User: The target is peptide methionine sulfoxide reductase MsrA.

Target sequence: MKKILISFLSLLAMSCQSKVTNVEKIEPNTMNIEKGKEIAIFAGGCFWCTEAVFLELNGVESIKPGYTGGKIVNPTYEEVCSGTTGHAEGIKILFDPSKISYEELLEVFFATHDPTTINQQGADVGTQYRSEIFCANPKQKQIALAYIAQLNKENTYGKKVVTKVSDATTFYVAEDYHQNYYNQNKKKSYCNYVITPKVDKVRKEFKDKLKK

Starting binder: MRRFDELDERLYYMIRELGPYFDERIRRALASPLQSFERLENRLEHLHRHHHGNRDSERRRRRIERKLERVFEKLMMILEYAMEKKRRRRRRRR

Modelled complex:
């Protein structure tokens, strides 16, 4: 066993009060949306993985990893990791429907995670890793439900799709170090071993949808 | 802290070298502790950047470091199994 003898010094003190922390974690469910653009919200396991997948796609203009679907207001990463907040790790996507449709986003979503396991994704066990679609409007809900029905009818996974389809609620953007994580950390072991194969799959299977 | 970054770098190269000797059990066994290691590293880095060295921050840091060590040990045990398979296959080919 290695002895780790380290003294870390934090440079930044929390000034004046703890309630200030809600500035970073409160995003209204209804952000200002550029005309002609739409919001899509997906949970499909570790949001580093989900973010990396969708960043590859033409028409995806921004992605924010975060927490949603639970009861706790302004959750921290540590709280969500406990599995007791009800929140999923998810991504909020701003997309241009003239370049990529919601149906095409669903195709990528279902091709790049396992939608047949309740409250887990691969080896990641916990309610925060569940498969769930948070619909921004009734049209998205209709499309998502129809998509899932077709997947089950075709027996695409050999098992029933258990992805939840819910109305979107408040989305809490995750801490800054979670944003664009894969692209900044490709040489980290998890990113390389677990995430890169998913990105390779997207690049192989969805060549016509990739950013130029 | 650069020390845990060096441990992750060691994991990266070990996994790359040993990958041909992984069976499905090894592949599944690695994914969750790899995520845990990386998430704990990030939590430690966050504490370093945003907190002064008060008692509460120091206690949280030590707790995270202990978890990192345990996760690293688990990863090394899994990789040792793969190293044994590599040594057996090299002996047969030679």
């Amino acid at each position: 066993m290695k002895k780790i003898l380290i003294s870390f010094l934090s440079l930044l003190a929390m000034s004046c009060q703890s309630k200030v922390t809600n500035v970073e974690k409160i995003e209204p469910n209804t952000m200002n949306i550029e005309k002609g653009k739409e919001i899509a919200i997906f949970a499909g396991g570790c949001f580093w993985c989900t973010e990396a997948v969708f960043l590859e796609l033409n028409g995806v203009e921004s992605i924010k990893p975060g927490y949603t679907g639970g009861k706790i207001v302004n959750p921290t990463y540590e709280e969500v990791c406990s599995g007791t907040t009800g929140h999923a790790e998810g991504i909020k996507i701003l997309f241009d429907p003239s370049k990529i449709s919601y149906e095409e986003l669903l195709e990528v979503f279902f091709a790049t995670h396992d939608p047949t396991t309740i409250n887990q994704q691969g080896a990641d066990v916990g309610t925060q890793y569940r498969s769930e679609i948070f619909c921004a409007n009734p049209k998205q809900k209709q499309i998502a439900l129809a998509y899932i029905a077709q997947l089950n009818k075709e027996n695409t996974y050999g098992k029933k799709v258990v992805t939840k389809v819910s109305d979107a609620t408040t989305f809490y953007v995750a801490e800054d170090y979670h944003q664009n994580y894969y692209n900044q950390n490709k040489k980290k072991s998890y990113c390389n071993y677990v995430i890169t194969p998913k990105v390779d799959k997207v690049r192989k299977e969805f060549k016509d949808k990739l950013k130029k | 802290m650069r020390r845990f970054d060096e441990l992750d770098e060691r994991l990266y190269y070990m996994i790359r070298e040993l990958g041909p000797y992984f069976d499905e059990r090894i592949r599944r066994a690695l994914a969750s502790p790899l995520q845990s290691f990386e998430r704990l590293e990030n939590r430690l880095e966050h504490l370093h950047r945003h907190h002064h060295g008060n008692r509460d921050s120091e206690r949280r840091r030590r707790r995270i470091e202990r978890k990192l060590e345990r996760v690293f040990e688990k990863l090394m045990m899994i990789l040792e199994y793969a190293m044994e398979k590599k040594r057996r296959r090299r002996r047969r080919r030679r």

Model: Every structure and binding effect discussed here is computed, not measured.

User: Binder S32, in helix 2, rests against target A123. Should S32R be avoided?

Model: Yes, predicted binding drops sharply. No reliable pose emerges; arginine may be too bulky here. The starting binder remains the working design.

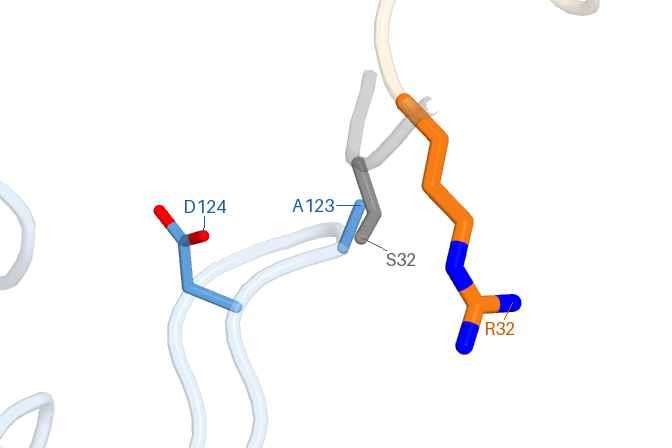
S32R beside target A123 and D124, with the old side chain gray, the new one orange and target residues blue. Throughout, dashed lines are the polar contacts of just the one model drawn; the description keeps to bonds found in a majority of the models.

User: Y12, in helix 1, touches target K187 and N192, and its backbone hydrogen-bonds to S189. What's the effect of Y12L?

Model: Neutral, as predicted, so it isn't kept. Leucine retains the backbone bond and touches target S189 and N192, suggesting the ring is dispensable.

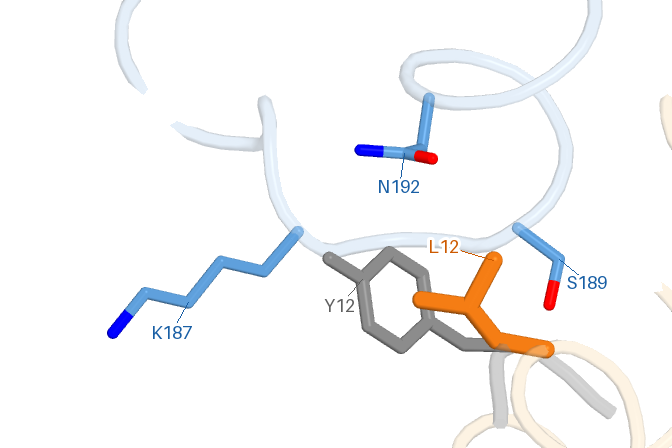
Y12L with target K187, S189 and N192.

User: L47, in helix 2, has no lasting target contact. Describe how L47V binds compared with the working design.

Model: It is predicted to bind about equally and is set aside. Valine also makes no stable contact, which probably explains this.

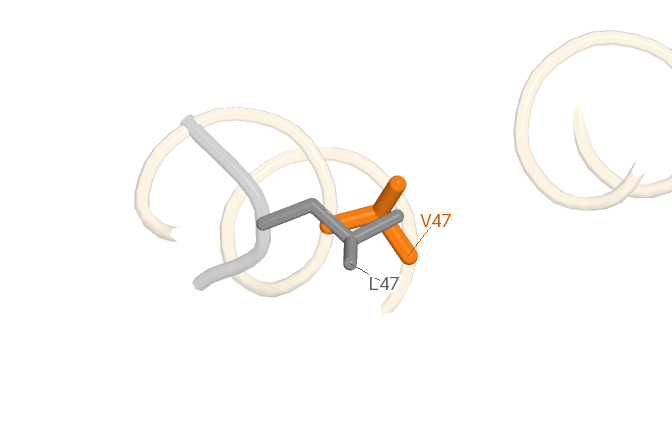
L47V, with no target residue near enough to draw.

User: Neighboring H48 also lacks a regular partner. How would H48N change engagement?

Model: Modelled engagement stays about level, so H48 remains. The pose shifts, but asparagine finds no steady partner either.

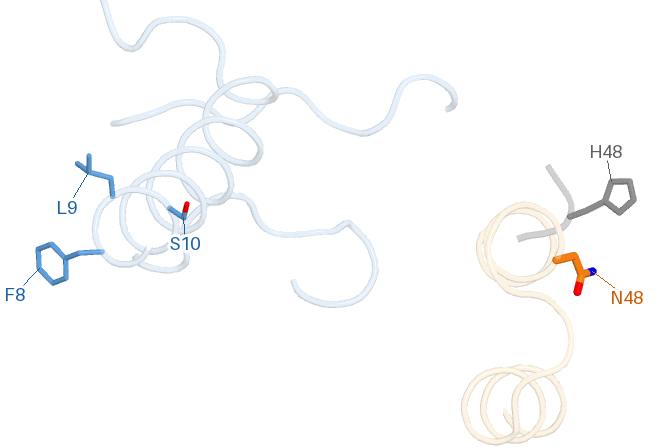
H48N with target F8, L9 and S10.

User: In helix 1, R3 has no stable contact, D8 hydrogen-bonds to target S189, and Y12 meets K187, S189 and N192. Should combining R3Q, D8I and Y12A be avoided?

Model: Yes, predicted binding drops, and the pose is uncertain. Isoleucine cannot make aspartate's side-chain hydrogen bonds, a plausible cause, though no mutation is isolated.

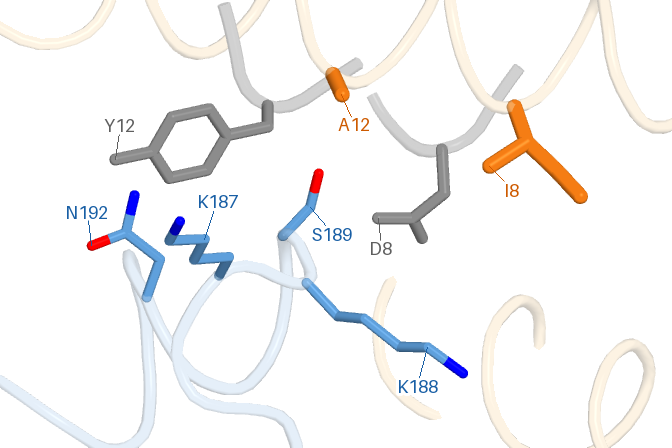
Y12A and D8I with target K187, K188, S189 and N192.

User: Binder D8 bonds to target S189, while loop residue F22 and helix 2's R27 lean on target Y193. What's the effect of D8M, F22M and R27W together?

Model: Strongly negative in the prediction, so they are dropped. There is no dependable pose; disruption around either target residue could be responsible.

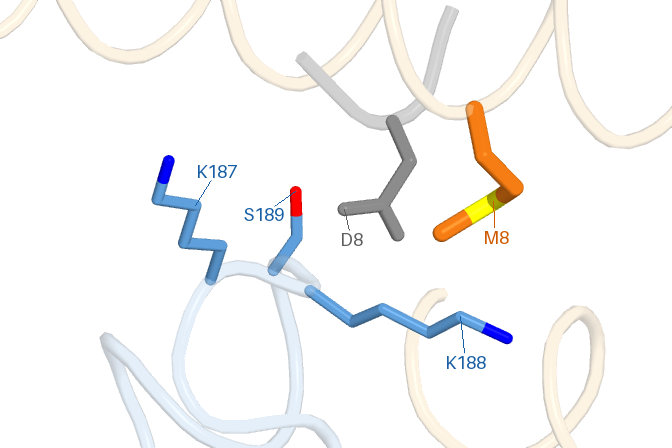
D8M with target K187, K188 and S189.

User: F4, in helix 1, has no persistent contact. How does the F4L mutant compare with the working design?

Model: Its computed binding is similar, and F4 stays. Leucine likewise lacks a partner. Binder E38 gains hydrogen bonds to the target backbone at S189 and C191 but loses packing against Y181, changes that may offset each other.

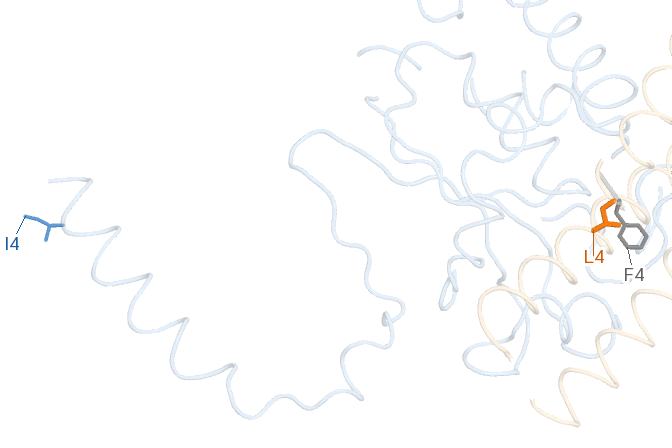
F4L with target I4.

User: How would D8P alone, replacing the aspartate bonded to target S189, change engagement?

Model: It greatly weakens predicted engagement and is discarded. No trustworthy pose results. Proline removes the carboxylate, as isoleucine and methionine do, and may also distort helix 1.

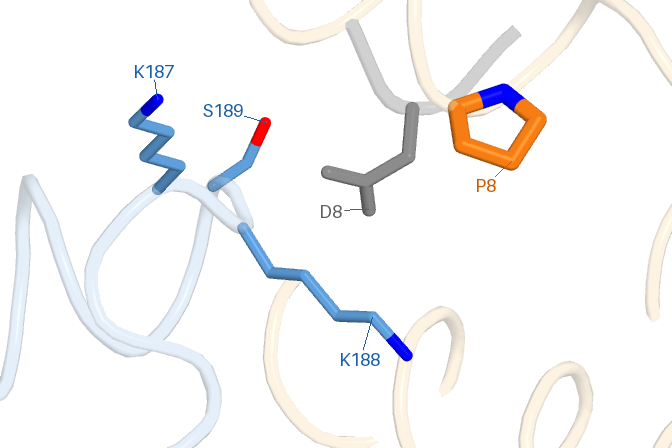
D8P with target K187, K188 and S189.

User: Binder Y12 still meets target K187, S189 and N192. Should Y12V be avoided?

Model: No, it boosts predicted binding and enters the working design. Valine simply sits against target S189. A compact side chain may fit better than tyrosine or leucine, but the contacts alone don't explain the gain.

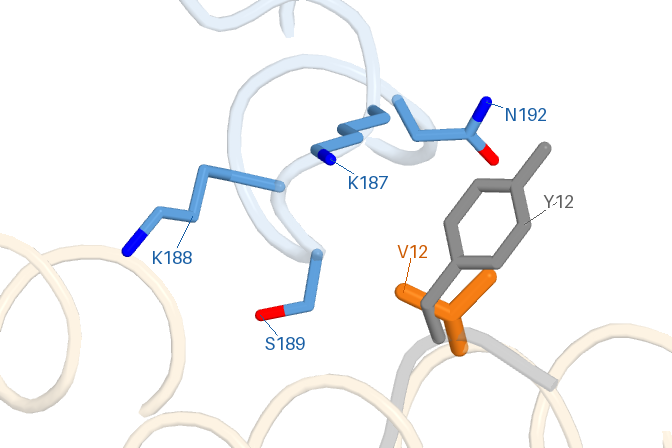
Y12V with target K187, K188, S189 and N192.

User: In helix 2, R27 grazes target Y193, R28 grazes A123, and L34 lies against Y190 and Y193. What's the effect of R27L, R28K and L34I together?

Model: Strongly negative, by prediction, so none is kept. The pose is unresolved. Isoleucine branches nearer the backbone and might fit the tyrosines poorly, but the other mutations could contribute.

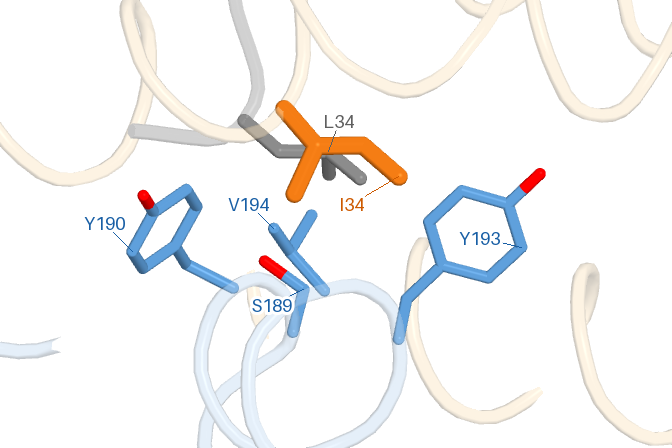
L34I with target S189, Y190, Y193 and V194.

User: R39, in helix 2, contacts target W48, hydrogen-bonds to Y77 and forms a salt bridge with E89. Describe how R39P compares with the working design.

Model: It is expected to bind far more weakly, so R39 stays. No reliable pose appears. Proline cannot supply arginine's reach or charge and probably disrupts the helix.

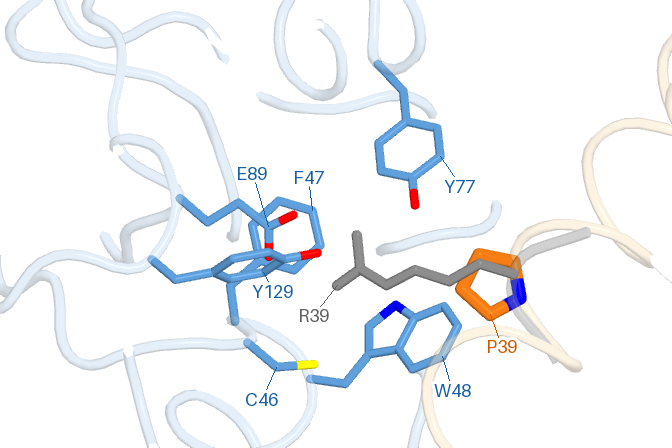
R39P laid onto the earlier design's pose, with target C46, F47, W48, Y77, E89 and Y129.

User: A31, in helix 2, just brushes target Y190 and V194. How would A31R change engagement?

Model: It weakens modelled engagement and isn't adopted. Arginine does reach target V194, but a long, charged side chain probably suits that nonpolar partner poorly.

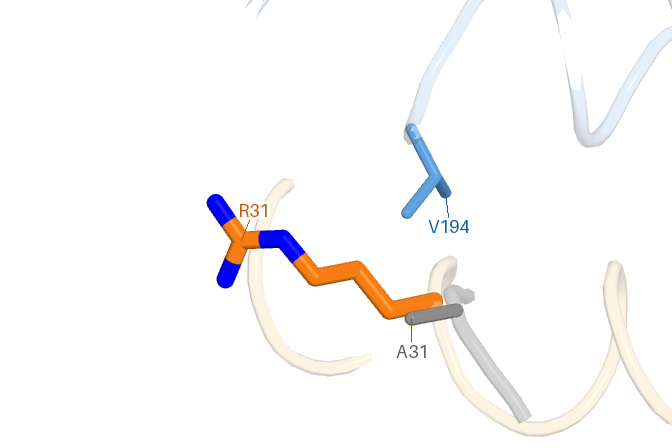
A31R with target V194.

User: N42, in helix 2, touches target Y177 and Y181, hydrogen-bonding to the latter. Should N42A be avoided?

Model: No, predicted binding rises greatly, and it joins Y12V in the working design. The pose shifts, alanine nestles against target W48 and Y177, and binder E38 gains a hydrogen bond to target C191's backbone. A small methyl group may let the helix settle against these aromatics, outweighing the lost bond.

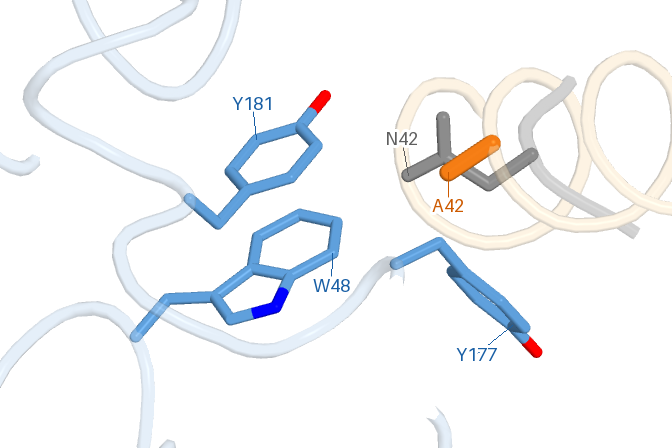
N42A with target W48, Y177 and Y181.

User: S57, in helix 3, has no regular target contact. What's the effect of S57G?

Model: Neutral in the prediction, so S57 stays. Glycine makes no stable contact either, and the position seems too remote to matter.

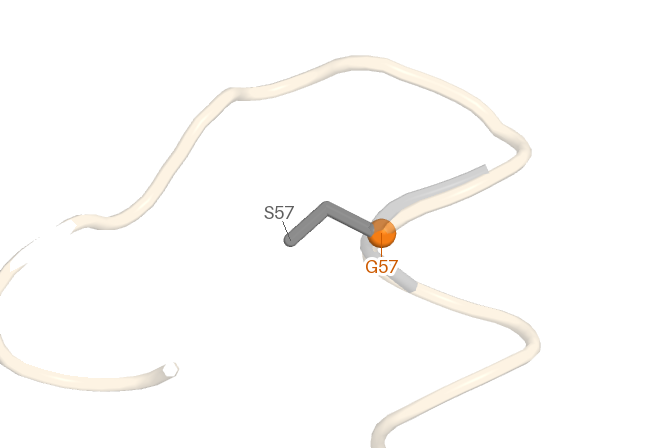
S57G, with no target residue near enough to draw.

User: Binder F22 rests on target Y193, R28 skims A123, and helix 2's E41 forms a salt bridge with K188. Describe how the F22Y, R28K and E41L mutant compares with the working design.

Model: Predicted binding is about the same, and none carries forward. In a shifted pose, tyrosine adds a hydrogen bond to target Y193's backbone, lysine has no steady partner, and leucine only grazes K188. Binder A42 gains contact with target Y181, but D5 loses its bridge to K188, and L30 and L34 leave Y193. Gains and losses may cancel.

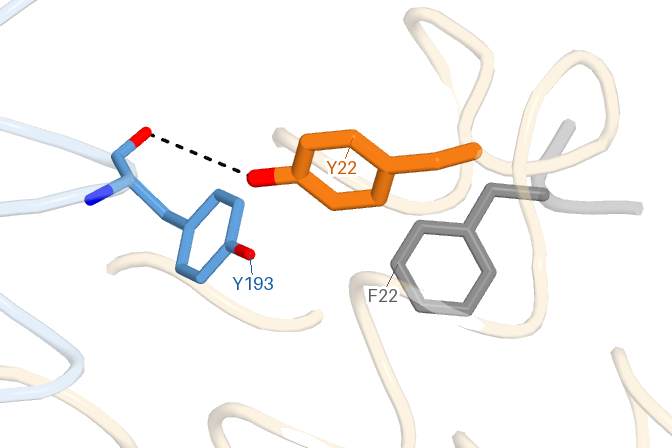
F22Y with target Y193.

User: Helix 1's R16 has no lasting contact. In helix 2, A31 brushes target Y190 and V194, while Q35 touches C46 and hydrogen-bonds to D124, Y129 and Y190. How would R16Q, A31I and Q35H together change engagement?

Model: They strengthen predicted engagement and enter the working design. Binder Q16 has no stable partner, while I31 presses against target A123 and V194. H35 fits against target C46, D124, Y129 and Y190, keeping only the hydrogen bond to D124. Binder R27's backbone also gains a bond to target Y193. Nonpolar bulk at 31 may succeed where arginine's charge doesn't, and the histidine ring may fill its pocket well, but neither can be credited separately.

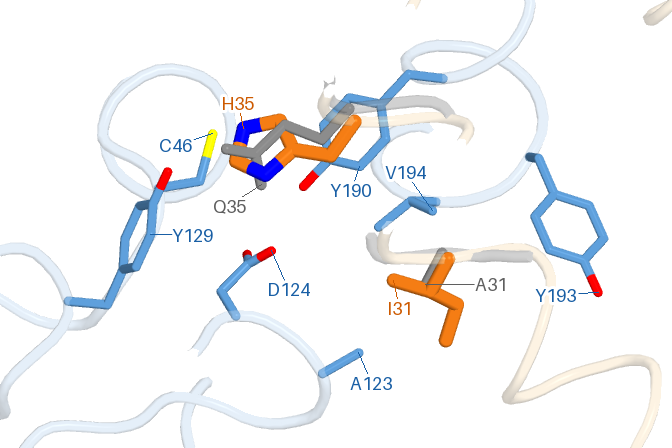
Q35H and A31I with target C46, A123, D124, Y129, Y190, Y193 and V194.

User: Which design is best overall?

Model: The one carrying Y12V, R16Q, A31I, Q35H and N42A. It is predicted to bind far better than the starting binder, with a confidently modelled interface.

Final sequence: MRRFDELDERLVYMIQELGPYFDERIRRALISPLHSFERLEARLEHLHRHHHGNRDSERRRRRIERKLERVFEKLMMILEYAMEKKRRRRRRRR

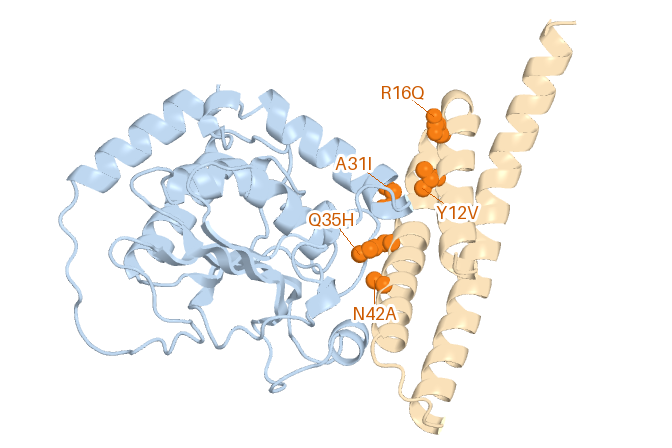
The final complex, with the target pale blue, the binder pale orange and side chains that differ from the start as orange spheres.

User: What does this target want from a binder?

Model: The predictions favor an interface carried mainly by binder helix 2. The clearest preference is a small alanine at 42, against target W48, Y177 and Y181. Nonpolar I31 and ring-bearing H35 are favored as part of a combination, and L34 lies against target Y190 and Y193.

Charged residues supply the polar links. Binder R39 pairs with target E89, and E38, never varied, hydrogen-bonds to target Y181 and the backbone from S189 to C191. On helix 1, the predictions favor hydrogen-bonding aspartate at 8 and compact valine at 12, both facing target S189.

They disfavor arginine at 31 or 32 and proline at 8 or 39, while the mutations tried at 4, 47, 48 and 57 make little difference.